The target is pyrroline-5-carboxylate reductase, the enzyme that completes proline synthesis, here from the Terrabacteria group, and the binder is a nanobody. The surface in question is mostly helical, and its chemistry is mixed. Small and greasy residues (Ala15, Val21, Ala22, Leu125, Val126) offer shallow places to bury a side chain, while Lys11, Glu14, Glu45 and Lys46 put charge around them, with Tyr47 close in sequence to the last two. A binder has to cover the greasy part without stranding its own polar groups, and it has to meet the charged part on acceptable terms. All the effects on binding described here come from a model's structure predictions; none has been measured at the bench.

Target sequence: MTSIAVIGGGKIGEALISGLVASGHDPASITVTNRTPSRREELIEKYGVNGTDDNNRAVAGADIVALCVKPVGVTAMLEEVSDTVDDNDSTTVVSLAAGVTLAQMEESLPAGTPVVRVMPNTPMLVGKGMSAAAPGRYVSDEQMAAVEEMLRAVGEVAVVAESDMDAVTALAGSSPAYYFLVTEALIDAGVQLGLKRDVATKLATTAAEGAGALLGHGEDDPTTLRTNVSSPGGTTVAALRELEESGLRGAFFRAAEKCAQRSAELGK

Starting nanobody: EVQLVESGGGQVETGGSLRLSCQASGSSFSEYNYAWFRQRPGKEREFVATIKGDDGSTTYGSSVKGRFTISRDNAKSTVYLQMNSLKPEDTAVYYCYAIAVLRTSWGQGTQVTVSS

The predicted pose of the binder on its target:
Amino acid sequence: MTSIAVIGGGKIGEALISGLVASGHDPASITVTNRTPSRREELIEKYGVNGTDDNNRAVAGADIVALCVKPVGVTAMLEEVSDTVDDNDSTTVVSLAAGVTLAQMEESLPAGTPVVRVMPNTPMLVGKGMSAAAPGRYVSDEQMAAVEEMLRAVGEVAVVAESDMDAVTALAGSSPAYYFLVTEALIDAGVQLGLKRDVATKLATTAAEGAGALLGHGEDDPTTLRTNVSSPGGTTVAALRELEESGLRGAFFRAAEKCAQRSAELGK
Amino acid sequence: EVQLVESGGGQVETGGSLRLSCQASGSSFSEYNYAWFRQRPGKEREFVATIKGDDGSTTYGSSVKGRFTISRDNAKSTVYLQMNSLKPEDTAVYYCYAIAVLRTSWGQGTQVTVSS
Repeated sequence: MTSIAVIGGGKIGEALISGLVASGHDPASITVTNRTPSRREELIEKYGVNGTDDNNRAVAGADIVALCVKPVGVTAMLEEVSDTVDDNDSTTVVSLAAGVTLAQMEESLPAGTPVVRVMPNTPMLVGKGMSAAAPGRYVSDEQMAAVEEMLRAVGEVAVVAESDMDAVTALAGSSPAYYFLVTEALIDAGVQLGLKRDVATKLATTAAEGAGALLGHGEDDPTTLRTNVSSPGGTTVAALRELEESGLRGAFFRAAEKCAQRSAELGK
Repeated sequence: EVQLVESGGGQVETGGSLRLSCQASGSSFSEYNYAWFRQRPGKEREFVATIKGDDGSTTYGSSVKGRFTISRDNAKSTVYLQMNSLKPEDTAVYYCYAIAVLRTSWGQGTQVTVSS
């Protein structure tokens, strides 16, 4: 069983642990670190995993080290555990931190260390994540397969080139917020139409969940799904016409471009 | 939240069999994955078996694979652990465990004692 050190017991770290245990990974093969004793104890009790406040103890002998810390802490963390990683037989370092490049991480680690850069997204908190993974130059096919298997515990995985990560951020990293905003706008529109807010909220959030499930089912593409609910001269066509005339597609082009530009600025 | 109550523990001879049950109540049974853990005297809790709620797929700890079988009955909201070819090292408190994303629940445990 692959041994995994999860560095950082925040929401991302817990989601990963929860997904792994739920998928049948042996909790005894997982060690979490967290500075707060009560949080560490909570994770041990909830998931049956090992816990420590010593990053080097967690990293020693691990097959995968998953960094679930904030981006600003990644380099210092890697420098702290670098000697332990060097002493290990074979360890792949996986970062789930936003904006930290393969080069930055490789510079903080022993030469030849396999590093995988991952851009997760917040739906991993409900097991519906989309993780984009970019392997560094020293990652073997076997190591990459193990990382992909780990990430599939919390959703889907796409292997991408690191040069695509800014576009990935625009499309998968930040897009849950786009869907939340659309749902909020629909709720506000329902209230304007005379619905009580609690009713509008239930209607809009349930519709969003169902639409997402239809998209994810994968049998029909979005165009087909949209066409199937759009009878000629009907209410749906009337509403979609207003969205198109308001420049919906252009708004998304500009939003994605701006998101990717900002992602590039934060990475360097 | 889901509440879990184990039953079926007891004393059994080496080579014997025992079936544990875990009754779940509260939230939707099918939204959770279920597992059995055990805690042997003086040891930490260890993983025994899991069964997923969505497709029923199972995973086993290496020390019990081939001897133990986890199953579920959705109509009765019950998870089972069939334990065959029991050994003295299987003596432990067995805990039922329910997990969904970020939500977990442990049962109270049931004692299994395997005499030589």

Numbering runs sequentially along each chain, so it differs from the usual antibody schemes. The starting nanobody is the first running best, and the model does not settle on any one placement for it. Until that changes, a substitution can be judged by its chemistry and its outcome, but not by its contacts.

The first mutant changes Asn33 to Asp in CDR1. With Asp33 in place, the target is predicted to be engaged worse than by the running best, so Asn33 stays. The side chain keeps nearly the same size but swaps a neutral amide for a negative charge. Neither version has a settled placement, so the contacts cannot say why this costs anything; an unpaired charge is one possible reason.

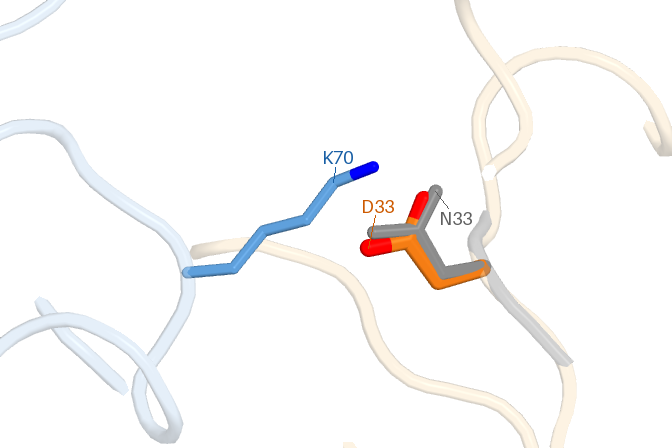
Asn33 to Asp, with the old side chain in gray, the new one in orange and target residue Lys70 in blue, the earlier binder being laid onto the new pose. Only one of the repeated predictions is pictured each time, with dashes for its possible hydrogen bonds; the description keeps to bonds found in a majority of the models.

The next mutant carries two substitutions, Asn33 to Tyr in CDR1 and Thr104 to Gly in CDR3. Once both are introduced, the binder becomes a weaker one by prediction, and the running best is unchanged. One change adds a large aromatic ring, and the other removes a side chain altogether. The binder still has no reliable placement, and the two effects cannot be separated.

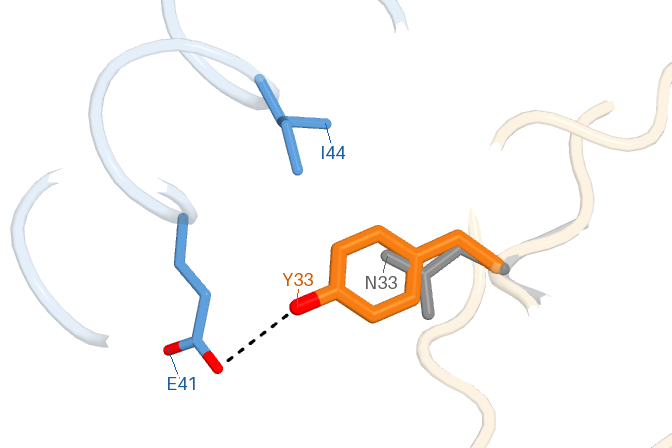
Asn33 to Tyr, with target residues Glu41 and Ile44 drawn and the earlier binder laid onto the new pose.

In CDR2, Thr59 to Leu replaces a small polar side chain with a larger greasy one. Relative to the running best, this substitution is predicted to weaken the association with the target, and Thr59 is kept. No dependable contact is available before or after. Greasy bulk is evidently not helpful everywhere on this binder, though the reason at this position stays open.

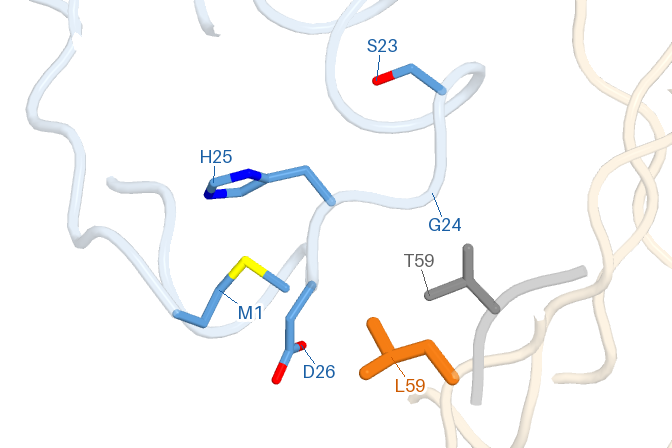
Thr59 to Leu, with target residues Met1, Ser23, Gly24, His25 and Asp26 drawn.

Also in CDR2, Lys52 to Tyr trades a long, positively charged chain for an aromatic ring. With Tyr52 in place, the target is expected to be engaged worse than by the running best, so Lys52 remains. The loss of the positive charge may matter, but with the placement still uncertain that is only a guess.

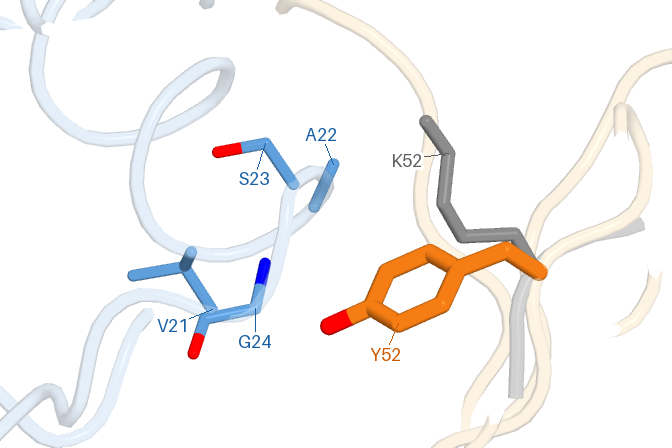
Lys52 to Tyr, with target residues Val21, Ala22, Ser23 and Gly24 drawn.

The next mutant moves to CDR3 with Leu102 to Ile, a change of shape but not of size or polarity. Once it is introduced, the binder becomes a weaker one in the model's estimate, and Leu102 is retained. Since the two side chains are equally greasy, shape is the likelier issue, although no trustworthy contact is there to confirm it.

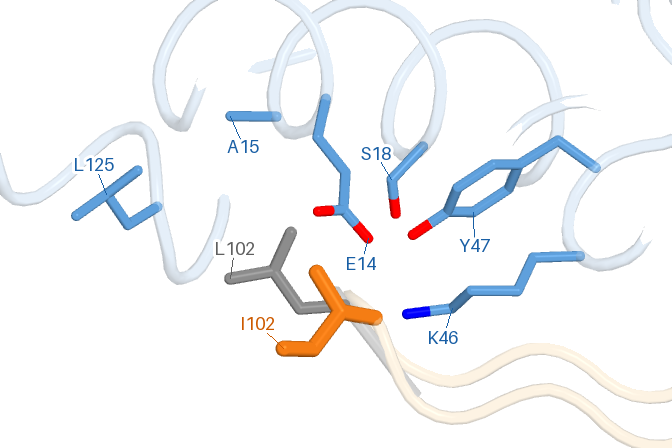
Leu102 to Ile, with target residues Glu14, Ala15, Ser18, Lys46, Tyr47 and Leu125 drawn.

The same Leu102 to Ile substitution returns alongside Val101 to Thr, which puts a hydroxyl where a methyl group was. Relative to the running best, the pair is predicted to weaken the association with the target, and neither change is carried forward. Leu102 to Ile is already unfavorable alone, so this mutant does not show what Val101 to Thr contributes.

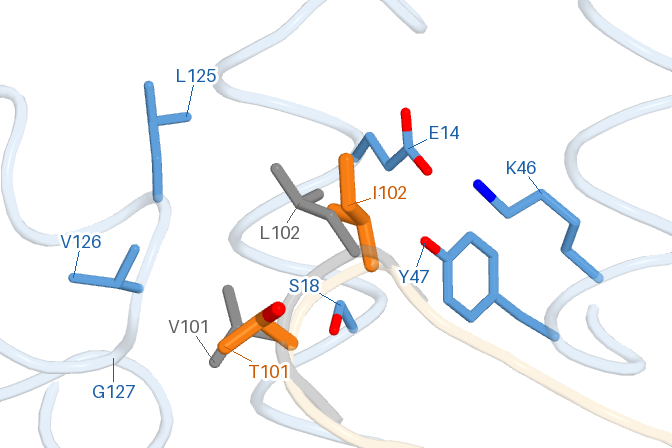
Leu102 to Ile with Val101 to Thr, with target residues Glu14, Ser18, Lys46, Tyr47, Leu125, Val126 and Gly127 drawn.

Leu102 to Pro tests the same CDR3 position with a residue that restricts the backbone. With Pro102 in place, the target is predicted to be engaged worse than by the running best, and Leu102 stays again. Proline both shortens the greasy side chain and stiffens the loop, and either could be responsible. The placement remains unresolved, so the model does not say which.

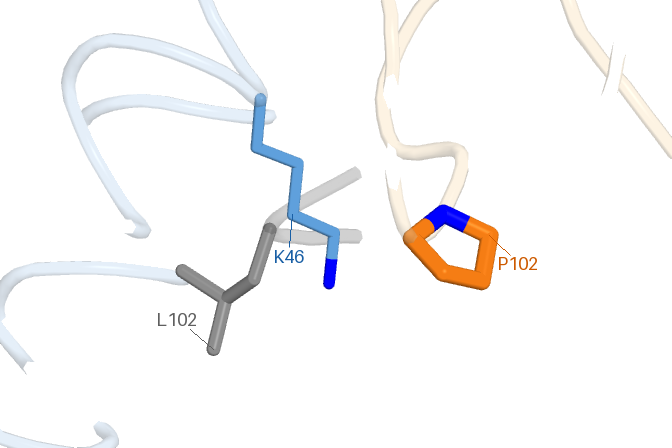
Leu102 to Pro, with target residue Lys46 drawn and the earlier binder laid onto the new pose.

Two positions earlier in CDR3, Ala100 to Val adds a little greasy bulk. Once it is introduced, the binder becomes neither tighter nor weaker by prediction, and the running best keeps Ala100. A position that tolerates added size this easily may simply lie away from the target, but without a settled placement that is an inference.

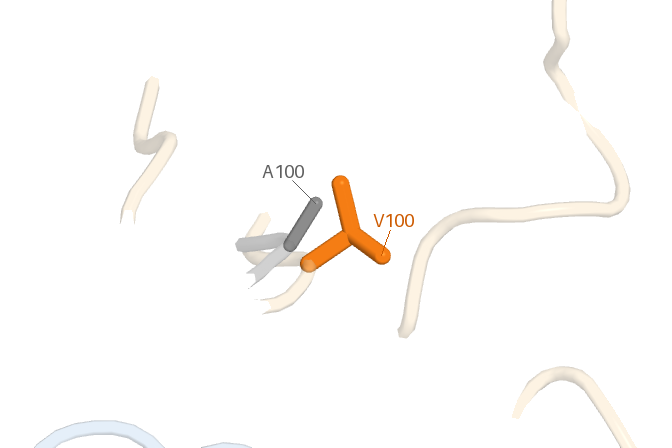
Ala100 to Val, with no target residue close enough to be drawn.

The next mutant pairs Ile99 to Met with Thr104 to Asp, both in CDR3. Relative to the running best, the pair is predicted to weaken the association with the target, so Ile99 and Thr104 remain. The first change swaps a branched greasy side chain for a longer, more flexible one; the second introduces a negative charge. Nothing here tells which of them does the harm.

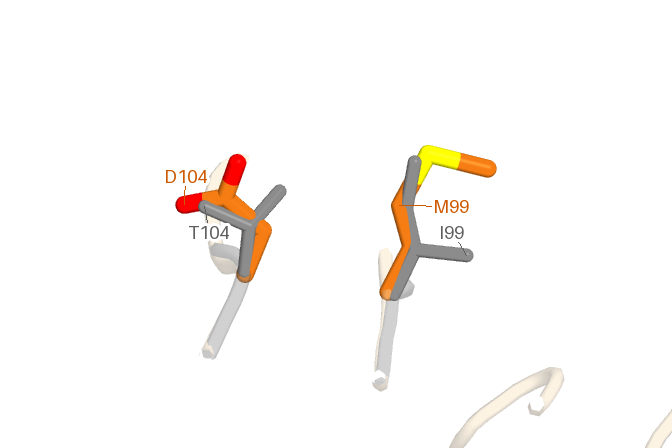
Ile99 to Met with Thr104 to Asp, with the earlier binder laid onto the new pose and no target residue close enough to be drawn.

At the start of this CDR3 stretch, Tyr97 to Thr removes an aromatic ring but keeps a hydroxyl. With Thr97 in place, the target is expected to be engaged worse than by the running best, and Tyr97 is kept. The lost size and aromatic surface are the obvious suspects, though there is still no dependable contact to point to.

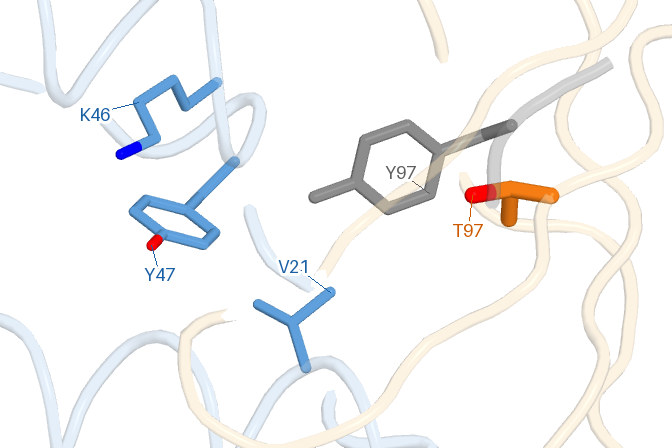
Tyr97 to Thr, with target residues Val21, Lys46 and Tyr47 drawn.

Thr104 to Glu puts a longer, negatively charged side chain near the end of CDR3. Once it is introduced, the binder becomes a far tighter one by prediction, and this mutant is the new running best. It also gains a placement the model trusts, with Glu104 lying against the target's Lys46 and Tyr47. Opposite charges on Glu104 and Lys46 plausibly help. Charge alone may not be enough, since Asp104 did not help when paired with Met99.

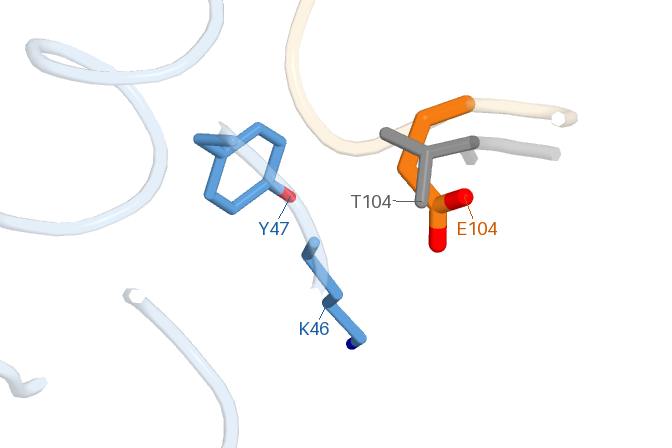
Thr104 to Glu, with target residues Lys46 and Tyr47 drawn.

With contacts now visible, Leu102 can be seen sitting against the target's Glu14, Ala15 and Leu125, while its backbone hydrogen-bonds to Ser18. The next substitution is Leu102 to Met. Relative to the running best, it is predicted to strengthen the association with the target, and Met102 is carried forward. The listed contacts are the same before and after, so they do not explain the gain. Methionine's longer, more flexible greasy chain may simply fit this patch better.

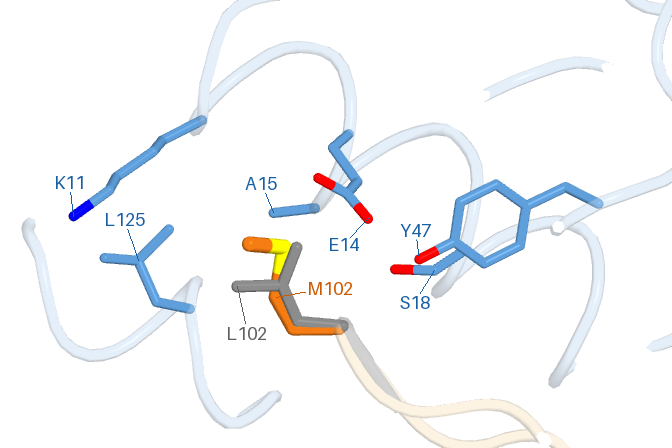
Leu102 to Met, with target residues Lys11, Glu14, Ala15, Ser18, Tyr47 and Leu125 drawn.

The following mutant combines Thr50 to Pro in CDR2 with Glu104 to Ala in CDR3. With both in place, the target is predicted to be engaged better than by the running best, and both are carried forward. Thr50 rested against Gly24, and Pro50 has no lasting contact. Ala104 still touches Lys46 and Tyr47, and the backbone of Met102 gains a hydrogen bond to Lys46. The negative charge at 104 is therefore not essential in this setting, but the gain belongs to the pair and cannot be divided.

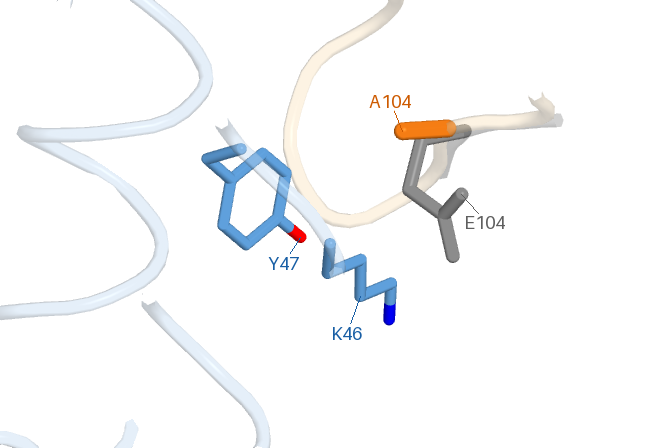
Glu104 to Ala, with target residues Lys46 and Tyr47 drawn.

Ile99 sits in CDR3 against the target's Ser18, Val21, Ala22 and Tyr47, and the next substitution is Ile99 to Leu. Once it is introduced, the binder becomes a far weaker one in the model's estimate, and Ile99 is retained. Leu99 touches the same residues, so the contact list does not account for the loss. As the two side chains match in size and polarity, the difference probably lies in where the branch falls.

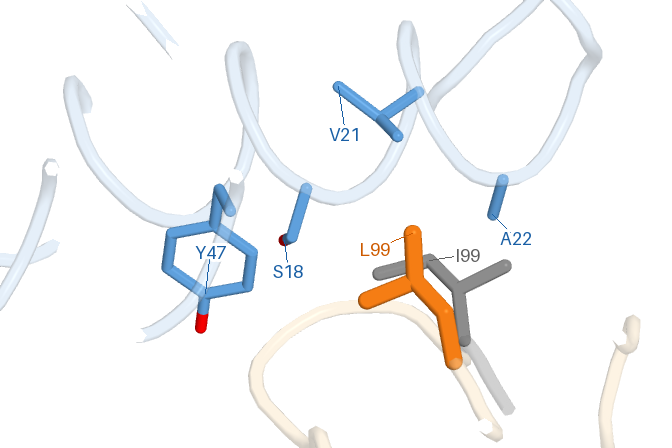
Ile99 to Leu, with target residues Ser18, Val21, Ala22 and Tyr47 drawn.

Tyr97, whose side chain hydrogen-bonds to the backbone of Lys46, is next changed to Trp. Relative to the running best, this substitution is predicted to weaken the association with the target greatly, and Tyr97 stays. Yet Trp97 keeps that hydrogen bond and adds contact with Val21 and Tyr47. The contacts would suggest a gain, so they do not explain the result; the larger ring system may be too bulky here.

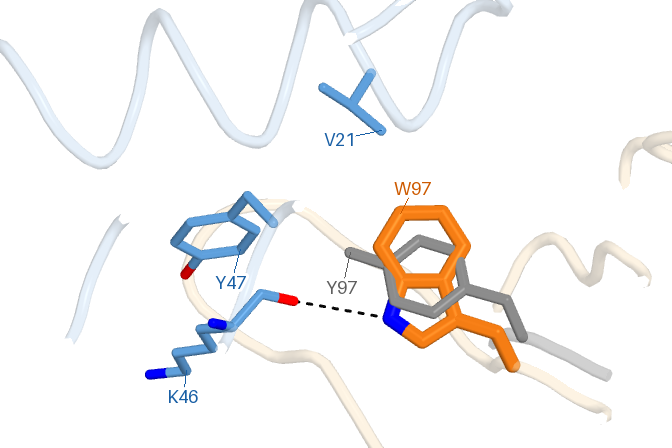
Tyr97 to Trp, with target residues Val21, Lys46 and Tyr47 drawn.

Back in CDR2, Pro50 to Leu changes the residue that had no lasting contact. With Leu50 in place, the target is predicted to be engaged better than by the running best, and Leu50 is carried forward. It now rests against Ala22 and Gly24. A longer greasy side chain probably covers this small, largely nonpolar spot where proline did not.

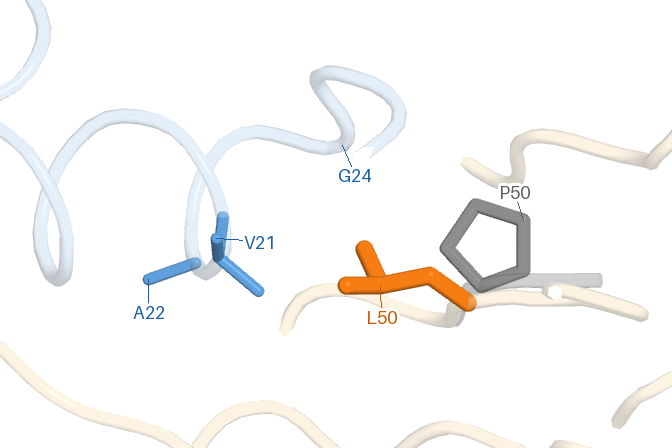
Pro50 to Leu, with target residues Val21, Ala22 and Gly24 drawn.

One more mutant brings back Ile99 to Leu and adds Met102 to Gln, both in CDR3. Once the two are introduced, the binder becomes a far weaker one by prediction, and the running best stands. The model also loses its trusted placement, and with it the contacts of both residues. Gln102 would put a polar amide against a partly greasy patch, which may hurt, but Leu99 was already very costly without it, so the share due to Gln102 is unknown.

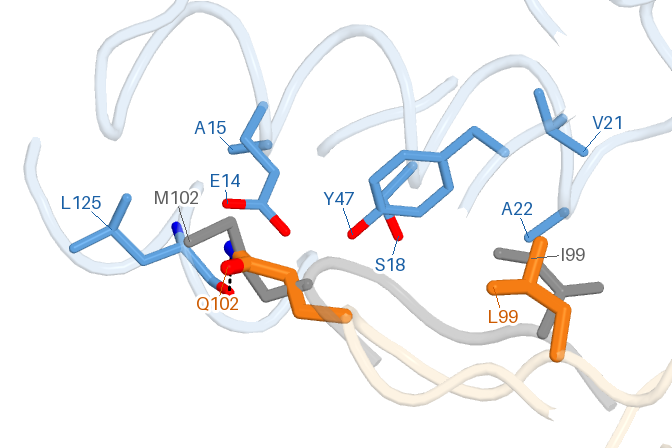
Met102 to Gln with Ile99 to Leu, with target residues Glu14, Ala15, Ser18, Val21, Ala22, Tyr47 and Leu125 drawn.

The overall best is therefore the mutant with Leu50, Met102 and Ala104, predicted to bind far better than the starting nanobody and placed with confidence by the model.

Final nanobody: EVQLVESGGGQVETGGSLRLSCQASGSSFSEYNYAWFRQRPGKEREFVALIKGDDGSTTYGSSVKGRFTISRDNAKSTVYLQMNSLKPEDTAVYYCYAIAVMRASWGQGTQVTVSS

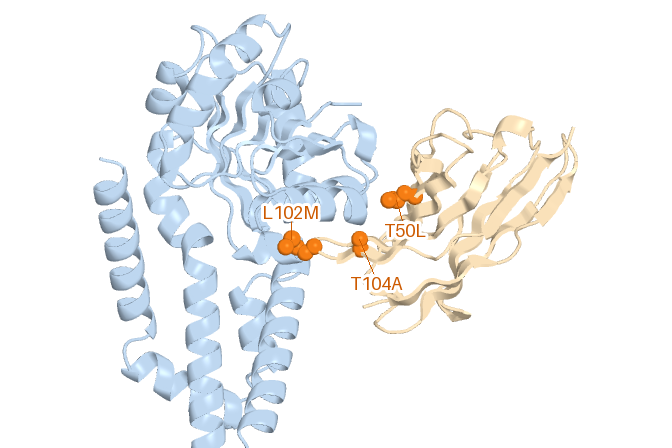
The whole final complex, with the target in pale blue, the binder in pale orange and the side chains that differ from the start as orange spheres.

What this target wants, as far as the predictions go, is a CDR3 that fills the greasy helical surface with closely matched side chains. Position 99 favors Ile, set against Ser18, Val21, Ala22 and Tyr47; Leu is a poor substitute despite its similarity, and Met did badly in a pair. Position 102 favors a flexible, unbranched greasy chain: Met improves on Leu, while Ile and Pro fell short in the starting binder. Gln there is best avoided, though it was only tried beside Leu99. Val101 lies against Ala15, Leu125, Val126 and Gly127, which suits a greasy residue; Thr was tried only beside Ile102.

Around Lys46, position 97 favors Tyr, whose side chain reaches the target's backbone. Thr is too little and Trp apparently too much. Position 104 accepts Glu or Ala against Lys46 and Tyr47, so a charge is optional, while Gly and Asp appeared only in unfavorable pairs. Trp106, a framework residue, adds a side-chain hydrogen bond to the backbone of Glu45.

The other loops supply the edge. Position 50 favors Leu over Pro, covering Ala22 and Gly24. Lys52 lies against Ser23 and is preferred to Tyr. Asn33 hydrogen-bonds through its side chain to the backbone of Ala22, which fits the preference for a neutral amide over Asp. Thr59 is better left alone than made greasy, Ala100 has room for Val without benefit, and the framework's Phe37 rests against Pro27. The predictions favor small, shape-conscious changes here, and they warn that a substitution can keep every listed contact, or even add some, and still be expected to bind much less well.